The target is a helix-turn-helix domain-containing protein, and the binder is an antibody Fv. The site poses a mixed chemical problem. Nonpolar side chains (L23, I27, I30, L62) and the aromatic Y54 lie among charged ones (E26, K34, R52, E58), so a binder has to cover greasy surface without burying a charge that goes unanswered. Both the structures and the outcomes described here come from computation, not from measurement at the bench.

Binder residues carry the prefix H: or L: for the heavy or light chain; residues without a prefix belong to the target. Numbering runs sequentially along each chain.

Target sequence: MFNLKIFDTISTEVLTLKSDLELNTEIQLITKYKTSHSEAYKKAIVLIFKERGYSSLEIGQLLGS

Starting design: VH: QVQLVQSGAEVKKPGSSVKVSCKASGGSLSDDAISWVRQAPGQGLEWMGWIAPKLGLTNYAQKFQGRVIITADESSNTAYMELNSLKSEDTAVYYCAKSDISLYSDDGDIDPGLFNIWGQGTMVTVSS VL: DIVLTQTPLSLPVSLGDQASISCRSSQSLLHSNGNTYLHWYLQKPGQSPKLLIYKVSNRFSGVPDRFSGSGSGTDFTLKISRVEAEDLGVYFCSQSVSVLSITFGAGTKLELK

Predicted complex (target, then binder):
Amino acid sequence: MFNLKIFDTISTEVLTLKSDLELNTEIQLITKYKTSHSEAYKKAIVLIFKERGYSSLEIGQLLGS
Amino acid sequence: QVQLVQSGAEVKKPGSSVKVSCKASGGSLSDDAISWVRQAPGQGLEWMGWIAPKLGLTNYAQKFQGRVIITADESSNTAYMELNSLKSEDTAVYYCAKSDISLYSDDGDIDPGLFNIWGQGTMVTVSS
Amino acid sequence: DIVLTQTPLSLPVSLGDQASISCRSSQSLLHSNGNTYLHWYLQKPGQSPKLLIYKVSNRFSGVPDRFSGSGSGTDFTLKISRVEAEDLGVYFCSQSVSVLSITFGAGTKLELK
């Protein structure tokens, strides 16, 4: 079960970060994305944009990835 | 209080281009998003795109993609909108517009589609 | 694009009347952050538009309290409790739910009978 706890922690980390960021506007999220060094933080931001209905192309345009 | 002052009216031939300027005073353009909105005579408002210089981002309405170029020059505190391949249906008043509403309600809530500050408008007439 | 449909397109009134303008959207304007991004503008003849109400019901600074906004989801209303001469002009609703697609209603002309 060691690997399941590690995977759960990584998944829980992204979901916790997503919950913390969920109420931000798109401009606020773009600013945070561009200044972050954390891949989990950036992934949480990408998930928020997907849930708000942005396509992968649009997300790439806004976040510069 | 930020004020937006636009360049003067222009008369253009079909197929040419126009570049309208929008100079800000009383604040920096680079801190916010600046939108361009046009209005054909007797008609409604049509959003064209925005620029957020601090974020290095420019976005265009799909209708204008490929014909419009929006830029900003931070040293002169001026935004520009260039519309290419002009047609008679491009005859309109062109506005630059922005929000500073975060100063009155929610800190950090920048909305590039909310406009409490408008330029005076620039009439562009396209005729042969 | 989210289509905003305003009714009526023309609203003749007498001064002192109550006026009511409808804006209906093709999709919900409720953002996942809990805000509803529906705004109202007034454009007087020969002038730039002026912001009246933002995010459904918030009156912008200097807007008289006879203006009120209400609604949710797809259905929104601007009310003027007692129309004055300076209120005449064209009213536009707009939405900014997505930063990639900002749209306006076609406008409602408030004019004297």
């Amino acid at each position: 079960m060691f690997n399941l706890k590690i995977f759960d922690t990584i998944s829980t980390e992204v979901l916790t970060l997503k919950s913390d960021l969920e109420l931000n506007t798109e401009i606020q999220l773009i600013t945070k994305y561009k200044t972050s060094h954390s891949e989990a933080y950036k992934k949480a931001i990408v998930l928020i944009f997907k849930e708000r209905g942005y396509s992968s192309l649009e997300i790439g345009q806004l976040l510069g990835s | 209080q930020v004020q937006l002052v636009q360049s003067g009216a222009e008369v253009k031939k079909p197929g040419s281009s126009v570049k309208v300027s929008c100079k800000a005073s009383g604040g920096s353009l680079s801190d916010d998003a600046i939108s361009w909105v046009r209005q054909a005579p007797g008609q409604g408002l049509e959003w064209m795109g925005w620029i957020a210089p601090k974020l290095g981002l420019t976005n265009y309405a799909q209708k204008f993609q490929g014909r419009v170029i929006i830029t900003a020059d931070e040293s002169s505190n001026t935004a520009y909108m260039e519309l290419n391949s002009l047609k008679s249906e491009d005859t309109a008043v062109y506005y630059c517009a922005k929000s500073d509403i975060s100063l009155y309600s929610d800190d950090g809530d920048i909305d590039p589609g909310l406009f409490n500050i408008w330029g005076q408008g620039t009439m562009v007439t396209v005729s042969s | 694009d989210i289509v905003l449909t305003q009714t009526p397109l023309s609203l003749p009134v007498s001064l002192g009347d109550q006026a009511s303008i409808s804006c209906r959207s093709s999709q919900s304007l409720l953002h996942s952050n809990g805000n509803t991004y529906l705004h109202w503008y007034l454009q007087k003849p020969g002038q730039s538009p002026k912001l009246l109400i933002y995010k459904v019901s918030n009156r912008f600074s200097g807007v008289p309290d006879r203006f009120s906004g209400s609604g949710s989801g797809t259905d929104f209303t601007l009310k003027i409790s007692r129309v004055e001469a300076e209120d005449l002009g064209v009213y536009f609703c707009s939405q900014s739910v997505s930063v990639l697609s900002i749209t306006f209603g076609a406008g409602t002309k408030l004019e004297l009978k």

In the starting model, H:W50, H:L55 and H:P112 rest against I27, while H:L55 and H:L57 cover I30. From the light chain, L:L100 covers Y54, E58 and L62, and L:H31 hydrogen-bonds to E26. This is the first current lead.

Problem: Can the rim of the interface take more polar side chains? The design combines H:G108E in CDR-H3 with L:H31D + L:S32N in CDR-L1 and L:V99T in CDR-L3.

Solution: It ranks lower than the starting design, which stays the current lead. Before the change, H:G108 makes a backbone hydrogen bond to Q28, L:H31 bonds to E26 and also touches R52, L:S32 bonds to R52, and L:V99 covers E26 and L62. Afterwards the model settles on no reliable arrangement for any of the four. One possible factor is that L:D31 brings a negative charge near the negative E26, but the mutations arrive together and cannot be judged separately.

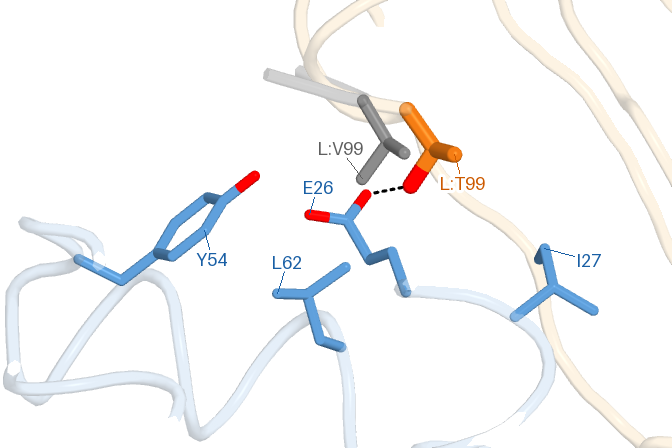
Close-up of L:V99T near E26, I27, Y54 and L62, with the old side chain in gray, the new one in orange and the target's residues in blue. Here and below, any dashes link polar atoms that lie close in one sampled model; the text goes by what most predictions agree on, which may be fewer bonds.

Problem: Does the shape of a nonpolar side chain matter in CDR-L3? L:L100I keeps the size and the greasiness but moves the branch.

Solution: The mutation is predicted to be helpful, and the design becomes the current lead. Both leucine and isoleucine cover Y54, E58 and L62. Elsewhere H:W50 gains contact with L62 and H:D109 with T25, while the backbone hydrogen bond from H:G108 to Q28 disappears. The added contacts may outweigh the lost bond.

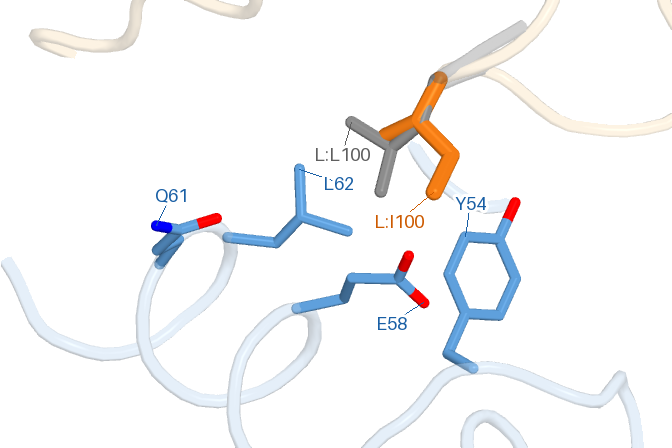
Close-up of L:L100I with Y54, E58, Q61 and L62.

Problem: Would an aromatic ring with a hydroxyl serve better than leucine in CDR-H2? The design carries H:L57Y.

Solution: Predicted affinity decreases sharply, and the current lead is unchanged. H:L57 covers I30 and L62; with tyrosine, the model no longer places the side chain with any confidence. The likely reason is that tyrosine is larger and more polar than this nonpolar spot accommodates.

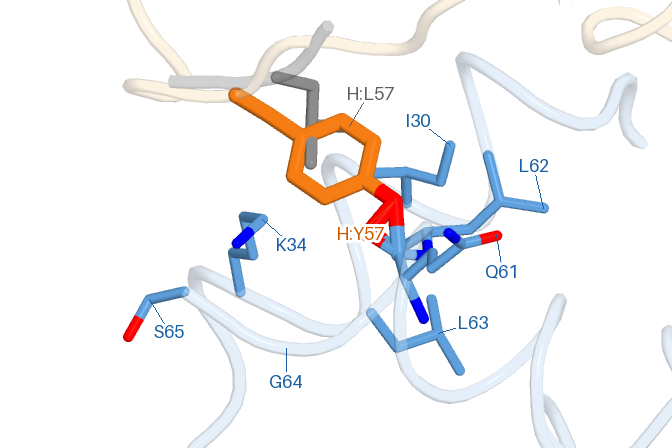
Close-up of H:L57Y with I30, K34, Q61, L62, L63, G64 and S65.

Problem: Back in CDR-L3, can proline stand in for isoleucine? The mutation is L:I100P.

Solution: The modelled interface deteriorates badly, so the lead keeps its isoleucine. That isoleucine covers Y54, E58 and L62, and no dependable placement emerges for proline. Since proline is also nonpolar, greasiness alone does not seem to be enough here; the contacts do not say what else is missing.

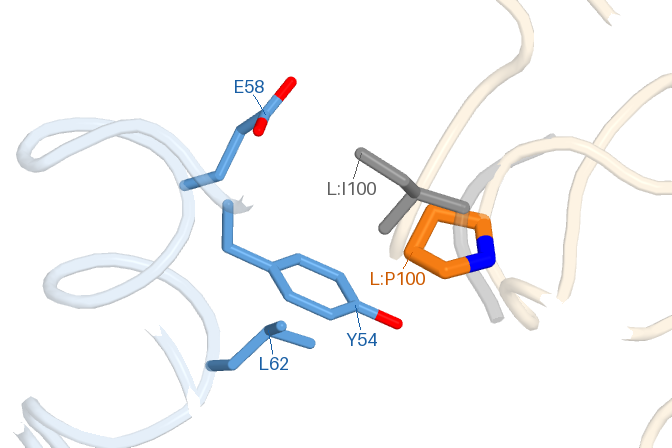
Close-up of L:I100P, laid onto the earlier design's pose, with Y54, E58 and L62.

Problem: If the same position faces an aromatic residue and a leucine, would a big aromatic side chain fill it better? The design tests L:I100W.

Solution: It ranks far lower, and the lead stands. The contacts of L:I100 with Y54, E58 and L62 give way to a tryptophan whose position the model cannot pin down. Tryptophan is much larger than isoleucine, and a lack of room is the plainest inference.

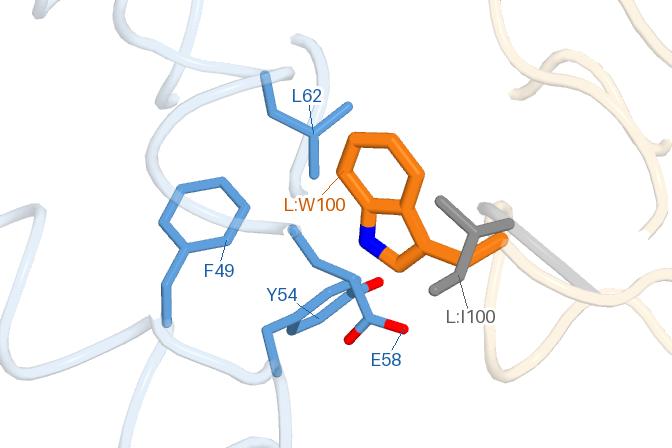
Close-up of L:I100W, laid onto the earlier design's pose, with F49, Y54, E58 and L62.

Problem: How much does a residue at the margin of CDR-H2 matter? H:N59D changes little in size but adds a negative charge.

Solution: The mutation is predicted to be very harmful and is not carried forward. H:N59 only grazes L62, yet with aspartate the model loses its grip on the binding arrangement. A charge next to a nonpolar leucine is probably unwelcome, even where contact is light.

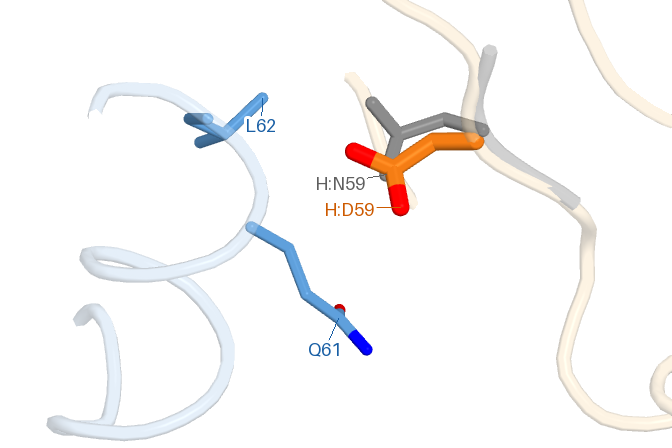
Close-up of H:N59D, laid onto the earlier design's pose, with Q61 and L62.

Problem: Can several core positions be changed at once? This design joins H:W50F in CDR-H2, H:I110L + H:P112D in CDR-H3 and L:I100V in CDR-L3.

Solution: Predicted affinity falls steeply, and the current lead remains. In that lead, H:W50 covers I27 and L62, H:I110 and H:P112 both lean on I27, and L:I100 covers Y54, E58 and L62. None of the replacements has a trustworthy position. H:D112 sets a charge where a nonpolar residue met I27, which may contribute, though the combination does not show which mutation does the damage.

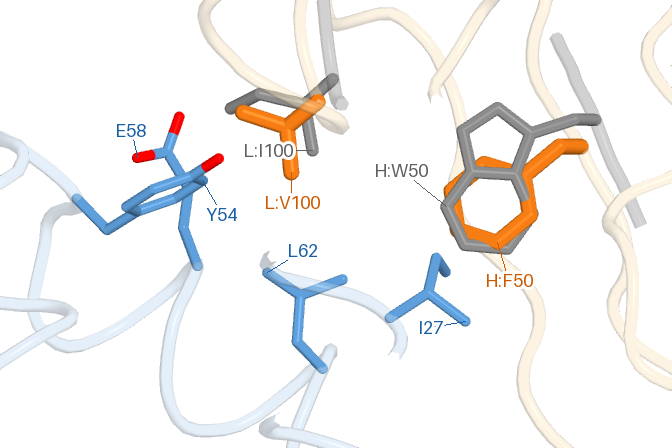
Close-up of L:I100V and H:W50F with I27, Y54, E58 and L62.

Problem: Is a serine hydroxyl in CDR-L1 worth keeping? L:S32A removes it.

Solution: The modelled interface improves, and this design is the new lead. L:S32 hydrogen-bonds to R52, whereas L:A32 makes only light contact with E22, L23 and R52. Meanwhile L:H31, next door, gains a hydrogen bond to R52, which may make up for the one given away.

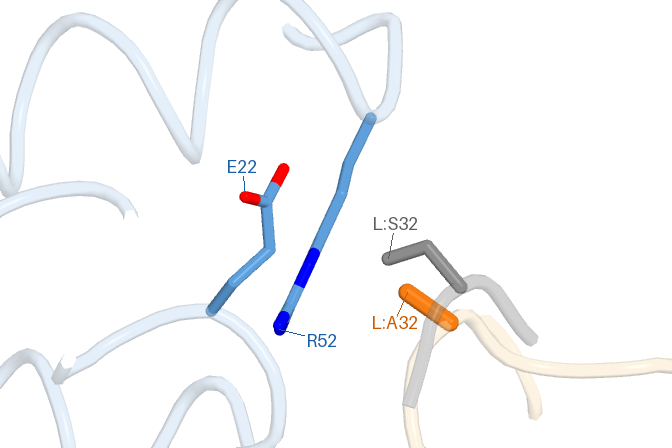
Close-up of L:S32A with E22 and R52.

Problem: What if the large aromatic residue of CDR-H2 becomes a small charged one? The mutation is H:W50D.

Solution: It is predicted to be severely harmful, so the lead keeps tryptophan. H:W50 lies against I27, and with aspartate the model finds no convincing pose. Swapping a broad nonpolar surface for a negative charge plausibly leaves I27 without a suitable partner.

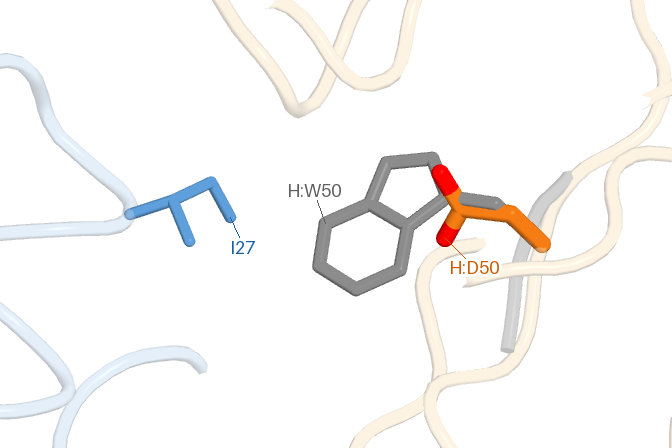
Close-up of H:W50D, laid onto the earlier design's pose, with I27.

Problem: Does an aromatic ring without the hydroxyl suit CDR-H2? The design carries H:L57F.

Solution: It ranks lower, though not drastically, and leucine stays in the lead. Phenylalanine keeps the contacts with I30 and L62 and adds K34. At the same time H:L55 loses I27 and L:H31 loses its packing against E26. The larger ring may gain its own contact at its neighbors' expense.

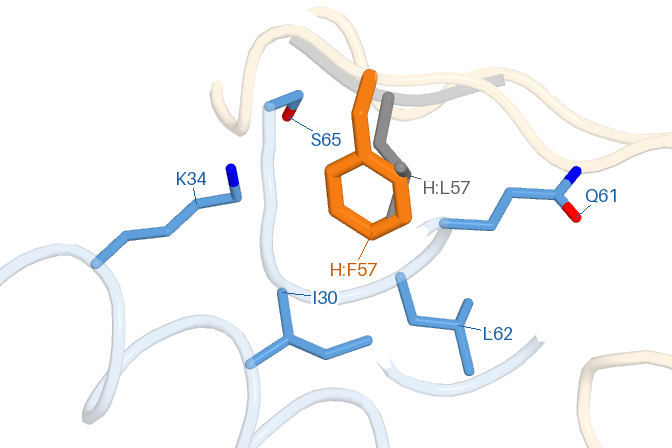
Close-up of H:L57F with I30, K34, Q61, L62 and S65.

Problem: Can a polar side chain replace a greasy one in CDR-H3? H:I110N puts an amide there.

Solution: Predicted affinity increases, and the design becomes the current lead. H:I110 touches I27; H:N110 still does, and also hydrogen-bonds to T25. The hydrogen bond from L:H31 to R52 is lost. Asparagine's polarity lets it pair with T25, a likely source of the gain.

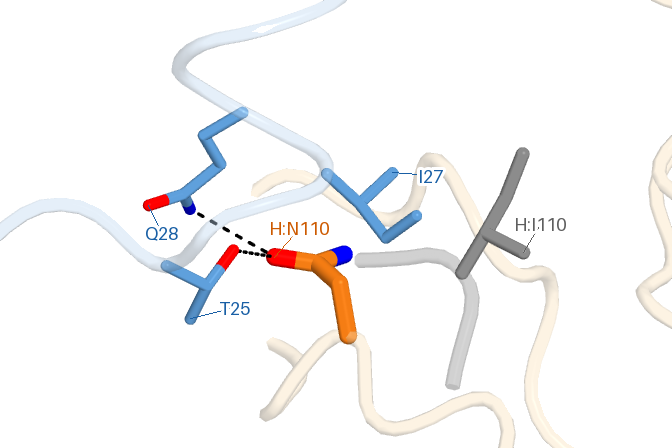
Close-up of H:I110N with T25, I27 and Q28.

Problem: Does the same kind of amide work in CDR-L3? The mutation is L:V99N.

Solution: The modelled interface deteriorates greatly, and valine stays in the lead. L:V99 covers E26, Y54 and L62, and its backbone hydrogen-bonds to Y54. With asparagine there is no pose to rely on. A polar side chain probably makes a poor substitute for valine beside L62.

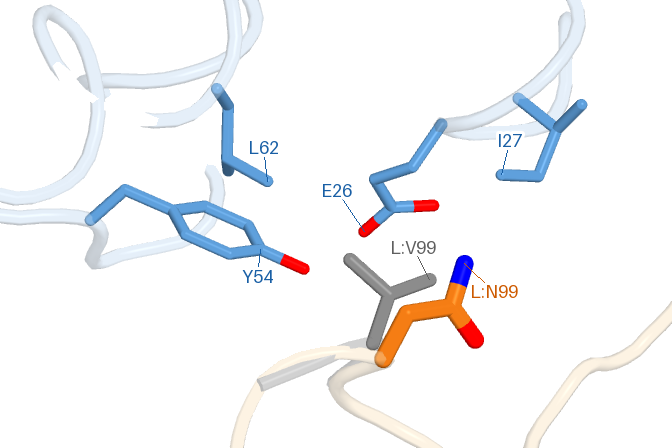
Close-up of L:V99N, laid onto the earlier design's pose, with E26, I27, Y54 and L62.

Problem: Would a larger aliphatic side chain do more than proline in CDR-H3? The design tests H:P112I.

Solution: The mutation is predicted to be harmful, and proline is retained. Both side chains rest on I27, so the contacts offer no explanation for the drop.

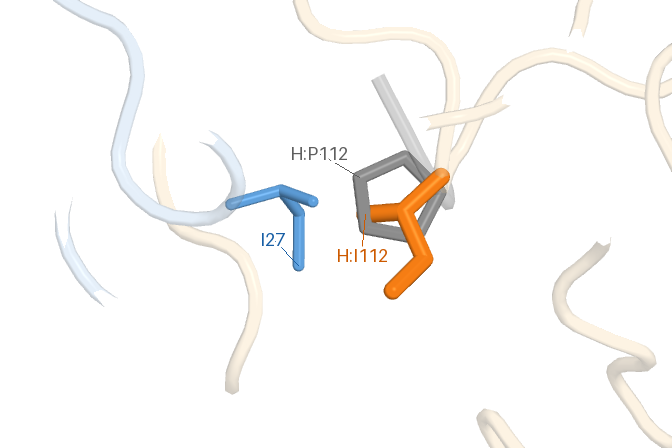
Close-up of H:P112I with I27.

Problem: Can two contact residues be trimmed while two others in CDR-H3 change character? The design combines H:L57V + H:Y104D + H:D106S + L:I100V.

Solution: It ranks higher and takes over as the current lead. H:V57 keeps L62 but gives up I30, while L:V100 still covers Y54, E58 and L62. Positions H:104 and H:106 have no steady target contact before or after. The smaller valines appear to be tolerated, but the contacts do not reveal which mutation brings the benefit.

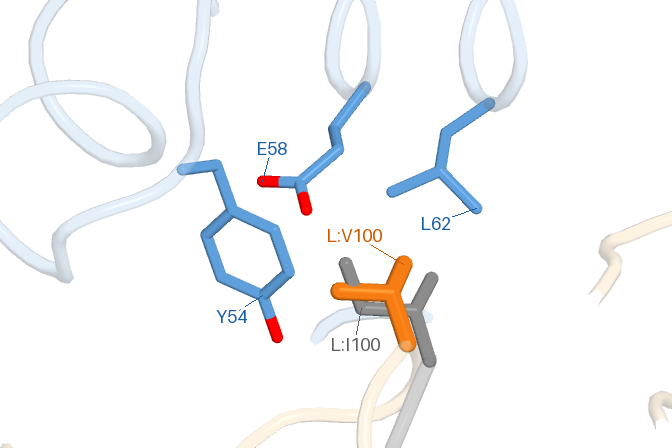
Close-up of L:I100V with Y54, E58 and L62.

Problem: Can the binder be trimmed further in CDR-H3 and reshaped in CDR-L1? This design joins H:I101V + H:P112A with L:A32V + L:Y37S.

Solution: Predicted affinity drops heavily, and the lead is kept. H:V101 and H:A112 still touch I27, and L:V32 now packs against R52, while L:S37 loses a faint contact with T25. H:L55 gains T31 and H:N59 gains L62, but the hydrogen bond from H:N110 to T25 and the packing of L:H31 on R52 both vanish. Those losses may matter more than the gains; no single mutation can be blamed.

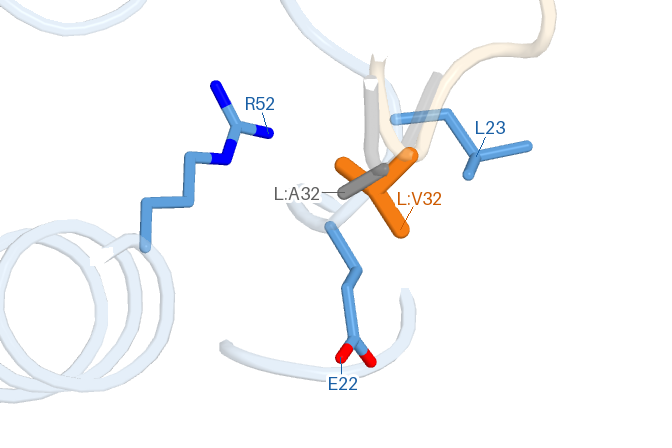
Close-up of L:A32V with E22, L23 and R52.

The best design overall is therefore the one that brings in H:L57V + H:Y104D + H:D106S + L:I100V, on top of the earlier L:S32A and H:I110N. It ranks far higher than the starting design, and its modelled interface is confident.

Final design: VH: QVQLVQSGAEVKKPGSSVKVSCKASGGSLSDDAISWVRQAPGQGLEWMGWIAPKLGVTNYAQKFQGRVIITADESSNTAYMELNSLKSEDTAVYYCAKSDISLDSSDGDNDPGLFNIWGQGTMVTVSS VL: DIVLTQTPLSLPVSLGDQASISCRSSQSLLHANGNTYLHWYLQKPGQSPKLLIYKVSNRFSGVPDRFSGSGSGTDFTLKISRVEAEDLGVYFCSQSVSVVSITFGAGTKLELK

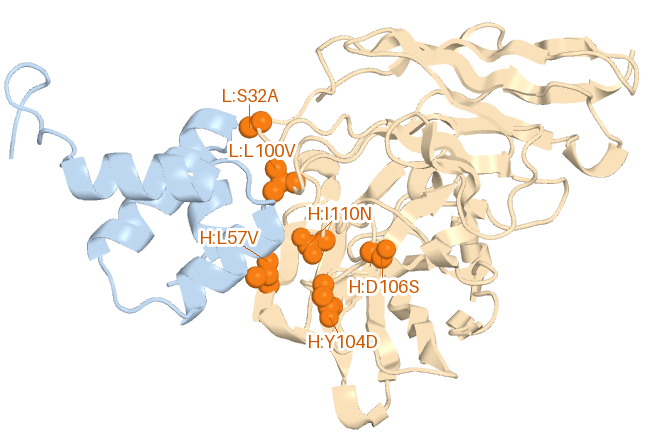
The whole final complex, with the target in pale blue, the binder in pale orange and the side chains that differ from the start as orange spheres.

What does this target want from a binder? The predictions favor nonpolar cover for I27 and L62, with a few well-placed polar partners around it. At H:50 they favor tryptophan: aspartate fares far worse, and phenylalanine appears only in a failed combination. H:57 suits a compact aliphatic side chain, leucine or valine, rather than an aromatic ring. L:100 likewise suits isoleucine or valine, while proline and tryptophan are best avoided. L:99 calls for valine, since asparagine is strongly disfavored and threonine occurs only in a losing set.

Polarity pays where it finds a partner, as asparagine does at H:110 with T25. Histidine at L:31 faces E26 and R52, and the one design that replaces it, along with three other residues, ranks lower. At L:32, alanine is preferred to serine. H:112 favors proline, for reasons the contacts leave open, and H:59 should not become aspartate. H:L55, H:I101, H:L103 and L:N33 also contribute contacts in the final model, but no mutation tests any of them alone. Above all, the predictions advise against placing a negative charge beside I27 or L62.